The target was a Velvet domain-containing protein from Xylariaceae.

Target sequence: MPSVAVEPPTQVQRGVILYPPLVVSSPNGQYTFFQAVLVDSHGRIVDPDLLQGTLSVCPQVLDTSSHSSRGPKDFAVFPDLFISRSGTYTIRVNAYQMDYQSTPPTTYHGATVATREIRVRSSAVAEGRPSNSEARIMDRLSQAGFPIP

Starting minibinder sequence: MKYYLWPNPELEGVNIIPVLNEEGKLIKVLTNKKARVVGNELILPSGKRIPLKSPFSFKDSDGREQESKIYEIDEEEYEELLEQ

A model of the two together, with the target as the first chain:
């Protein structure tokens, strides 16, 4: 199952890149890519043009061997998402398995995880801040070359 | 390089474009929200229609084939999608 390792902010101005960035974690090798989707407060998928940035991300492994019983984890960083319309949303992340070595290739929708709510305002909003645990994960990801803004 | 076009059946109007290297490893995945696939034709925002080769079936997590199809596309078709 995927999980949200870093939550986007609970408020942001429309058109401003989400900070902290959305980061999803999953067991190593479980999924081949993730797709971000914007969902309104009624659970409906909204106009796809309202969520912009890098919407599809391949995970990369981060070795967490300081905790050997856990093993390595995969992380997917969405570095530049922004929402172009005011409102209240969540970001749903669909996790897919795609077998490209078969003929024909096949794709499986393996799981879905969602962020906390994001209020998108027309007026300026103070920049979000990661929690202490999120900041530590972001530092490790950044040092490993992940695209942490 | 191998390029695919997957009109995601779960997300209307959203096309996924996996890119694989010669070893068959997925090296990147793109999202295109501007082109449409209708009846095995790729319809660009300009209105240009590009016929697609026969598709492969999409399978869900239970292995059942779905209505939506995945297409193998060539580099020219891929580059048309990038310009969107």
């Amino acid at each position: 199952m995927p999980s949200v390792a870093v939550e986007p902010p609970t408020q942001v101005q429309r058109g401003v890149i989400l900070y902290p960035p959305l980061v999803v974690s999953s067991p190593n090798g479980q999924y081949t890519f993730f797709q971000a989707v914007l969902v309104d407060s009624h659970g409906r998928i909204v106009d796809p043009d309202l969520l912009q940035g890098t919407l599809s991300v391949c995970p990369q492994v981060l070795d967490t061997s300081s905790h050997s019983s856990r093993g390595p984890k995969d992380f997917a960083v969405f570095p530049d998402l922004f929402i172009s319309r005011s409102g209240t949303y969540t970001i749903r992340v669909n996790a897919y398995q795609m077998d490209y070595q078969s003929t024909p290739p096949t794709t499986y929708h393996g799981a879905t995880v969602a962020t906390r709510e994001i209020r998108v305002r027309s007026s300026a909003v103070a920049e979000g801040r990661p929690s202490n645990s999120e900041a530590r994960i972001m530092d490790r990801l950044s040092q490993a070359g992940f695209p942490i803004p | 390089m191998k390029y695919y076009l997957w009109p995601n059946p779960e997300l209307e109007g959203v096309n996924i474009i996996p890119v694989l290297n010669e070893e068959g490893k997925l090296i990147k995945v793109l999202t295109n929200k501007k082109a449409r696939v209708v009846g095995n034709e790729l319809i660009l925002p300009s209105g240009k229609r590009i016929p697609l080769k026969s598709p492969f079936s999409f399978k869900d997590s239970d292995g059942r084939e779905q209505e939506s199809k995945i297409y193998e596309i060539d580099e020219e078709e891929y580059e048309e999608l990038l310009e969107q």

All structures were computed, and every binding outcome was inferred from them rather than measured.

The first round applied Trp6→Pro + Val29→Thr to the binder. Trp6 had rested against target Phe33, Tyr96 and Thr107, and Val29 against target Phe33, Ser56, Val57 and Cys58. Predicted binding was greatly reduced, so the starting sequence remained the working design. No reliable complex emerged; proline may have disrupted the first strand, and threonine may have been too polar for its site.

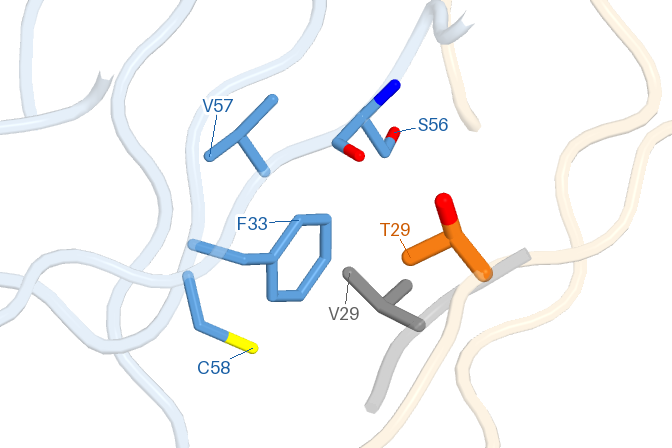
Val29→Thr, with the old side chain gray, the new one orange, and target Phe33, Ser56, Val57 and Cys58 blue. Only one of the repeated predictions is pictured each time, with dashes for its possible hydrogen bonds; the text follows the consensus of the predictions, so the two can differ.

Round 2 tested Glu10→Lys + Asp60→Ile in the binder's loops. Glu10 had hydrogen-bonded to target Tyr96 and His109, while Asp60 grazed target Tyr108. The predicted effect was negative, and the pair was dropped. Lys10 only brushed target Ile45, and Ile60 target Tyr96. Losing the glutamate's hydrogen bonds probably contributed.

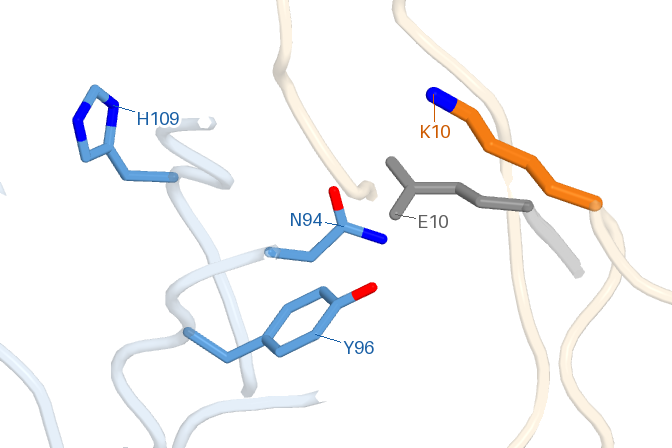
Glu10→Lys beside target Asn94, Tyr96 and His109.

Round 3 combined Leu20→Tyr + Ser61→Ala. Leu20, in the second strand, had contacted target Tyr100, and Ser61 lay at the edge of target Tyr108 and His109. Predicted binding fell sharply, and neither replacement was kept. The binder could not be placed reliably, perhaps because tyrosine was too bulky there.

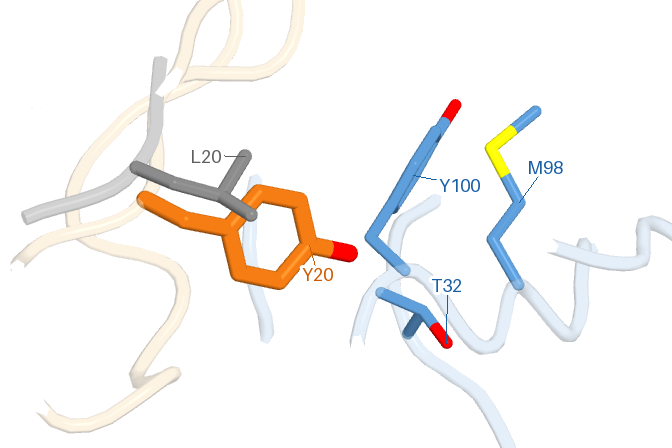
Leu20→Tyr with target Thr32, Met98 and Tyr100.

In round 4, Gly24→Tyr + Phe58→Leu altered a loop glycine near target Tyr100 and a strand residue lying against target Thr107. The predicted effect was strongly negative, and both were discarded. No dependable binding mode remained. The loop may have needed glycine's flexibility, or the strand its broad aromatic ring.

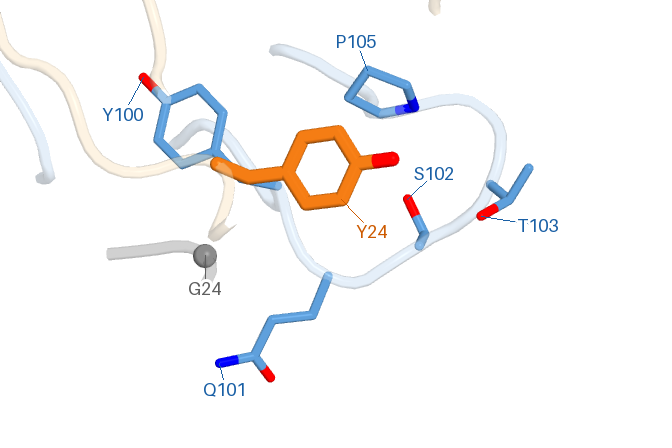
Gly24→Tyr, overlaid on the earlier pose, near target Tyr100, Gln101 and Pro105.

Round 5 introduced Glu10→Lys + Leu26→Gln. Glu10 had bonded to target Tyr96 and His109, and loop residue Leu26 sat among target Thr32, Phe33, Cys58 and Tyr100. Predicted binding was reduced, and the working design stood. The variant's placement was uncertain, but charge reversal and an amide in a largely nonpolar site were both plausible costs.

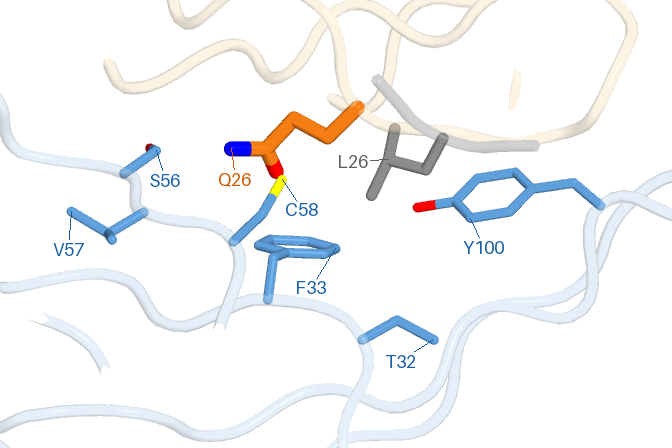
Leu26→Gln, overlaid on the earlier pose, among target Thr32, Phe33, Cys58 and Tyr100.

Round 6 tried Asn8→Val + Thr31→Val. Asn8, in a loop, had hydrogen-bonded to target Tyr96; Thr31, in the third strand, had bonded to target Ser56 and touched target Leu55. A large reduction in predicted binding ruled out the pair. No clear complex formed, possibly because valine side chains could supply neither bond.

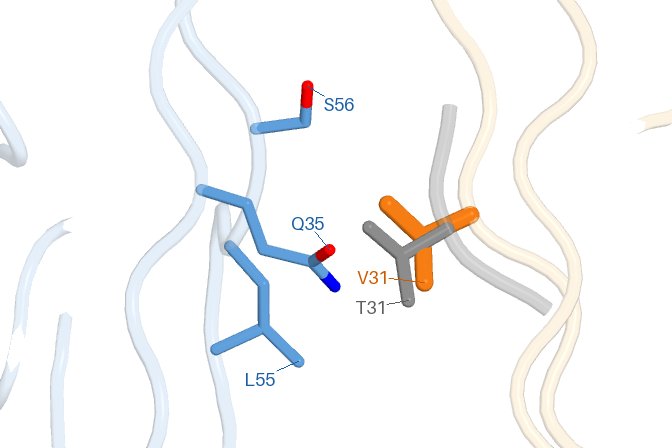
Thr31→Val beside target Gln35, Leu55 and Ser56.

Round 7 paired Asn8→Val + Leu30→Gly, changing the partner of target Tyr96 and a third-strand residue that skimmed target Ser56. Predicted binding was greatly improved, and this became the working design. Val8 made only marginal contact with target Tyr96, but the Gly30 backbone hydrogen-bonded to target Ser56. Farther away, binder Ser57 gained backbone hydrogen bonds with target Pro105 and Thr107, as in paired strands. Removing the leucine may have let the binder settle differently, although neither replacement was tested alone. The tolerance of Val8 also cast suspicion on Thr31→Val in the preceding round.

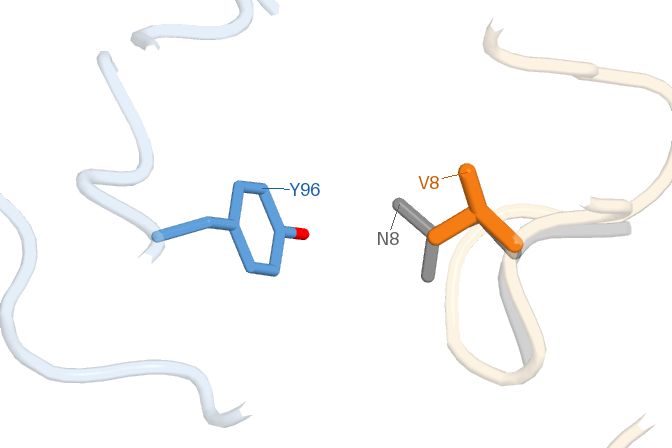
Asn8→Val next to target Tyr96.

Round 8 made Ser57→Gly + Lys59→Phe in the seventh strand. Ser57 had paired its backbone with target Pro105 and Thr107, and Lys59 with target Thr107 and His109. The predicted effect was strongly negative, and neither was retained. The complex was poorly defined. Although backbone bonds do not involve side chains, glycine may have loosened the strand, or phenylalanine crowded target Tyr108.

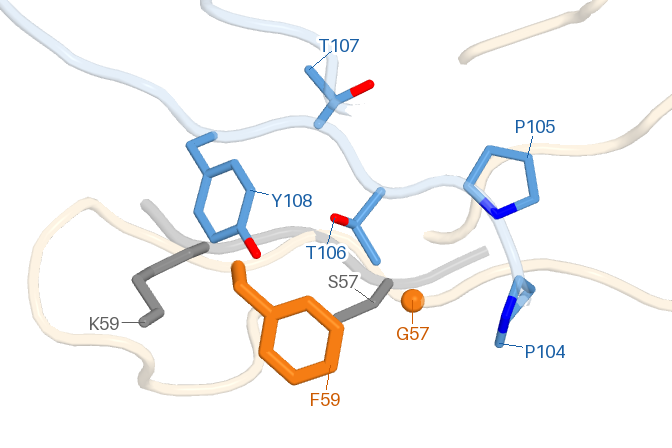
Ser57→Gly + Lys59→Phe along target Pro104 to Tyr108.

Round 9 examined Glu23→Arg + Ile70→Glu, both in loops. Glu23 had no persistent target partner, and Ile70 just reached target Tyr100. Predicted binding dropped steeply, so the variant was set aside. It had no trustworthy placement, and the sparse original contacts did not explain the loss.

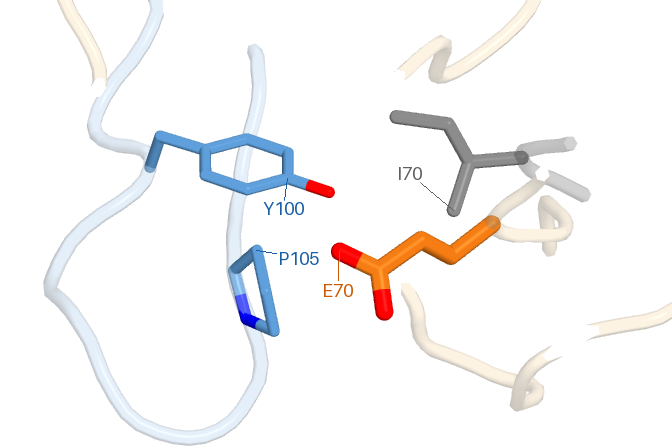
Ile70→Glu, overlaid on the earlier pose, near target Tyr100 and Pro105.

In round 10, Pro18→Ala + Glu23→Ala replaced a second-strand proline touching target Met98 and the same unengaged glutamate. Predicted binding was much reduced, and the pair was rejected. Ala18 made no lasting contact, Ala23 grazed target Gln101, and binder Glu10 lost its bond to target Tyr96. Alanine was possibly too small to cover the methionine.

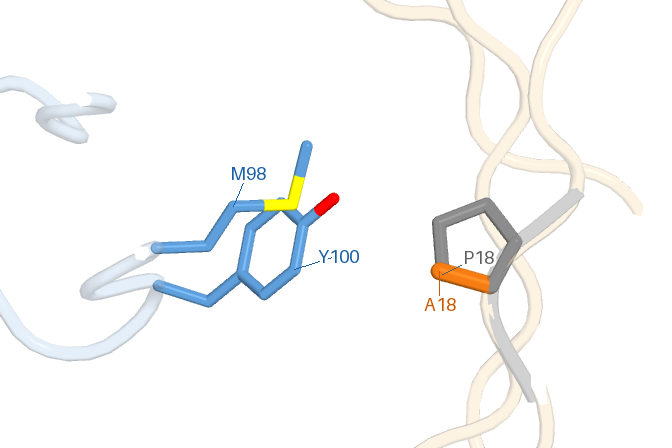
Pro18→Ala with target Met98 and Tyr100.

Round 11 tested Val14→Leu + Ile70→Val. Loop residue Val14 had leaned on target Pro48, while Ile70 lightly touched target Tyr100. The predicted effect was large and negative, leaving the working design as it was. No convincing complex was obtained, which might reflect a tight shape requirement at either site.

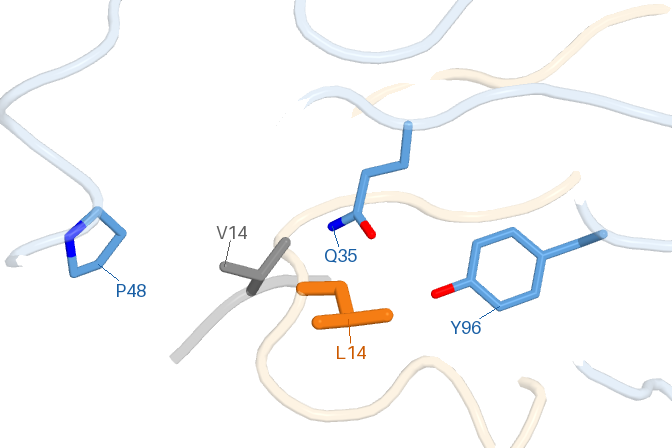
Val14→Leu near target Gln35, Pro48 and Tyr96.

Round 12 brought Tyr3→Phe + Val8→Asn. Tyr3, in the first strand, had no stable target contact, and Val8 scarcely met target Tyr96. Predicted binding improved, and both were carried forward. Phe3 stayed unengaged, Asn8 recovered its hydrogen bond to target Tyr96, and binder Leu26 gained contact with target Met98. An amide facing the tyrosine hydroxyl was the likeliest benefit, though Phe3 may have acted through the fold.

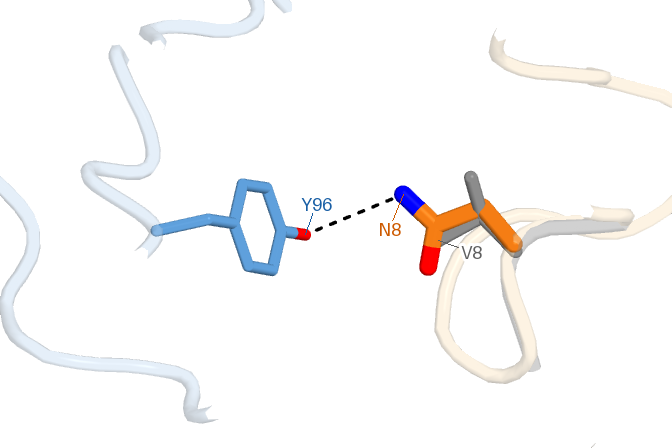
Val8→Asn next to target Tyr96.

Round 13 combined Glu12→Ile + Lys33→Arg in the loops. Glu12 had brushed target Pro48; Lys33 had bonded to the backbone of target Pro48 and Leu51 and formed a salt bridge with target Asp49. Predicted binding was severely reduced, and neither was adopted. The binder's position became uncertain. Arginine kept the charge, but its flat, wider tip may not have reproduced lysine's bonding geometry.

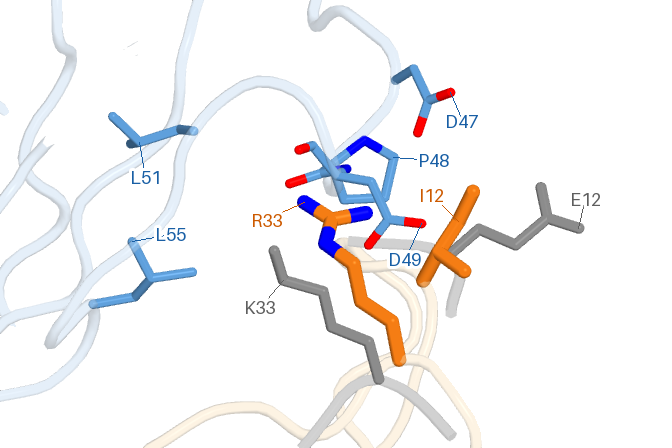
Glu12→Ile + Lys33→Arg, overlaid on the earlier pose, by target Pro48, Asp49 and Leu51.

Round 14 introduced Pro18→Phe + Ser61→Ile, at positions that had contacted target Met98 and His109, respectively. The predicted effect was positive, and the variant became the working design. Phe18 spanned target Met98 and Tyr100, and Ile61 covered target His109 and Ala111. The added nonpolar contact at one or both sites probably outweighed the loss of packing by binder Tyr4 and Ile70 against target Tyr100.

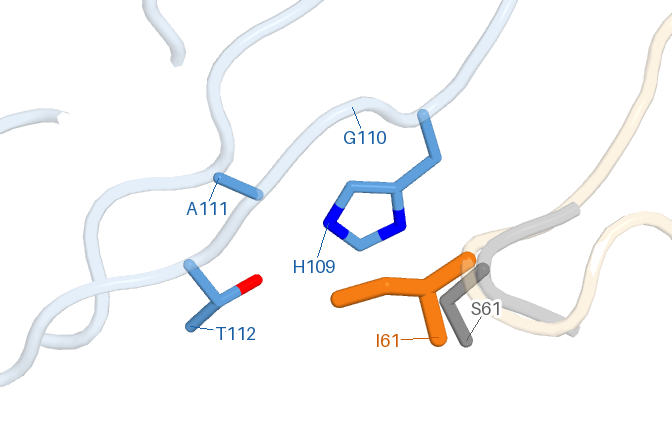
Ser61→Ile alongside target His109 to Thr112.

Round 15 tried Trp6→Phe + Leu20→Phe. Trp6 had lain against target Thr107, and Leu20 against target Tyr100. Predicted binding was reduced, and the pair was not kept. Phe6 had no consistent partner, Phe20 shifted to target Met98 and Pro105, and binder Ser57 lost its backbone bond to that proline. The smaller ring at position 6 may have fallen short, or the added bulk at position 20 disturbed the strand pairing.

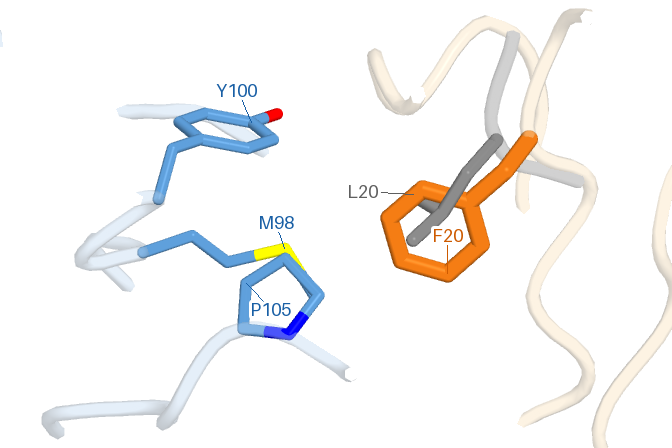
Leu20→Phe with target Met98, Tyr100 and Pro105.

In round 16, Val14→Ile + Leu20→Phe enlarged the residues touching target Pro48 and Tyr100. The predicted effect was strongly negative, and both were dropped. No reliable arrangement emerged. Together with earlier rounds, this suggested limited room at these positions, although neither had been changed alone.

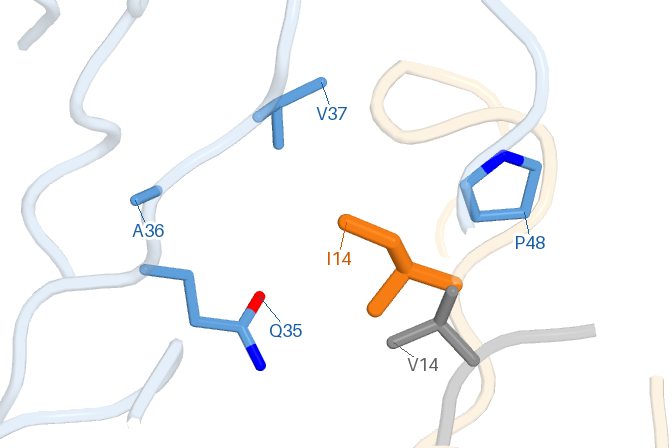
Val14→Ile near target Gln35, Val37 and Pro48.

Round 17 applied Gly30→Leu + Ile61→Ser, restoring two starting residues. Gly30 by then only skimmed target Ser56, while Ile61 covered target His109 and Ala111. Predicted binding was greatly reduced, so Gly30 and Ile61 stayed. Both restored residues made only glancing contacts, binder Asn8 and Glu10 lost their bonds to target Tyr96, and binder Trp6 left target Thr107. These scattered losses suggested a shift in how the binder sat.

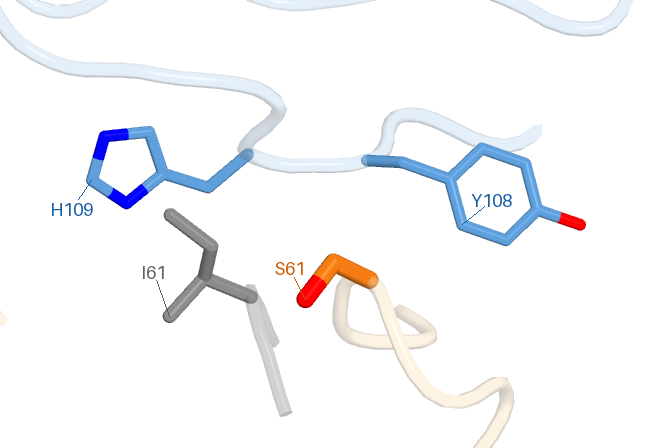
Ile61→Ser, with the old binder overlaid on the new pose, beside target Tyr108 and His109.

Round 18 tested Leu20→Gln + Phe56→Tyr. Both original residues had contacted target Tyr100, and loop residue Phe56 also met target Pro105 and Thr107. A large negative effect was predicted, and neither was retained. The binder found no well-defined position, perhaps because polar groups were costly to bury on this surface.

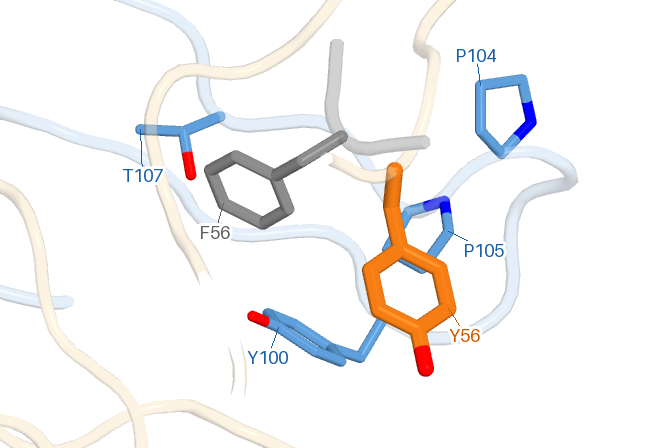
Phe56→Tyr, overlaid on the earlier pose, among target Tyr100, Pro104, Pro105 and Thr107.

The best design overall came from round 14 and carried Tyr3→Phe + Pro18→Phe + Leu30→Gly + Ser61→Ile. Its predicted binding was greatly improved over the start, and its interface was modelled with confidence.

Final sequence: MKFYLWPNPELEGVNIIFVLNEEGKLIKVGTNKKARVVGNELILPSGKRIPLKSPFSFKDIDGREQESKIYEIDEEEYEELLEQ

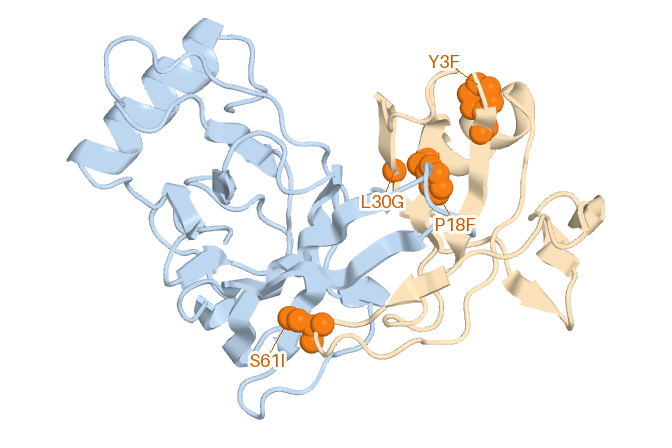
The final complex, with the target pale blue, the binder pale orange and side chains differing from the start as orange spheres.

The predictions favored a binder that covered the target's nonpolar surfaces closely: Phe18, Leu20, Leu26 and Phe56 around target Met98 and Tyr100, Ile16 and Val29 on target Phe33, Leu11 on target Val37 and Ile45, and a compact Val14 on target Pro48. Aromatic Trp6 and Phe58 met target Thr107, and Ile61 reached target His109 and Ala111. The favored polar anchors were an amide at position 8 and a carboxylate at 10 for target Tyr96, a hydroxyl at 31 for target Ser56, and lysine at 33 for target Asp49. Backbone pairing through binder positions 57 and 59 was also favored, as was glycine at 30.

Because replacements came in pairs, these individual preferences remained inferences. The predictions weighed against variants that reversed the charge at binder position 10, enlarged 14 or 20, shrank 6, 18 or 58, added polarity at 20, 26, 29 or 56, or altered the anchors at 31, 33, 57 and 59.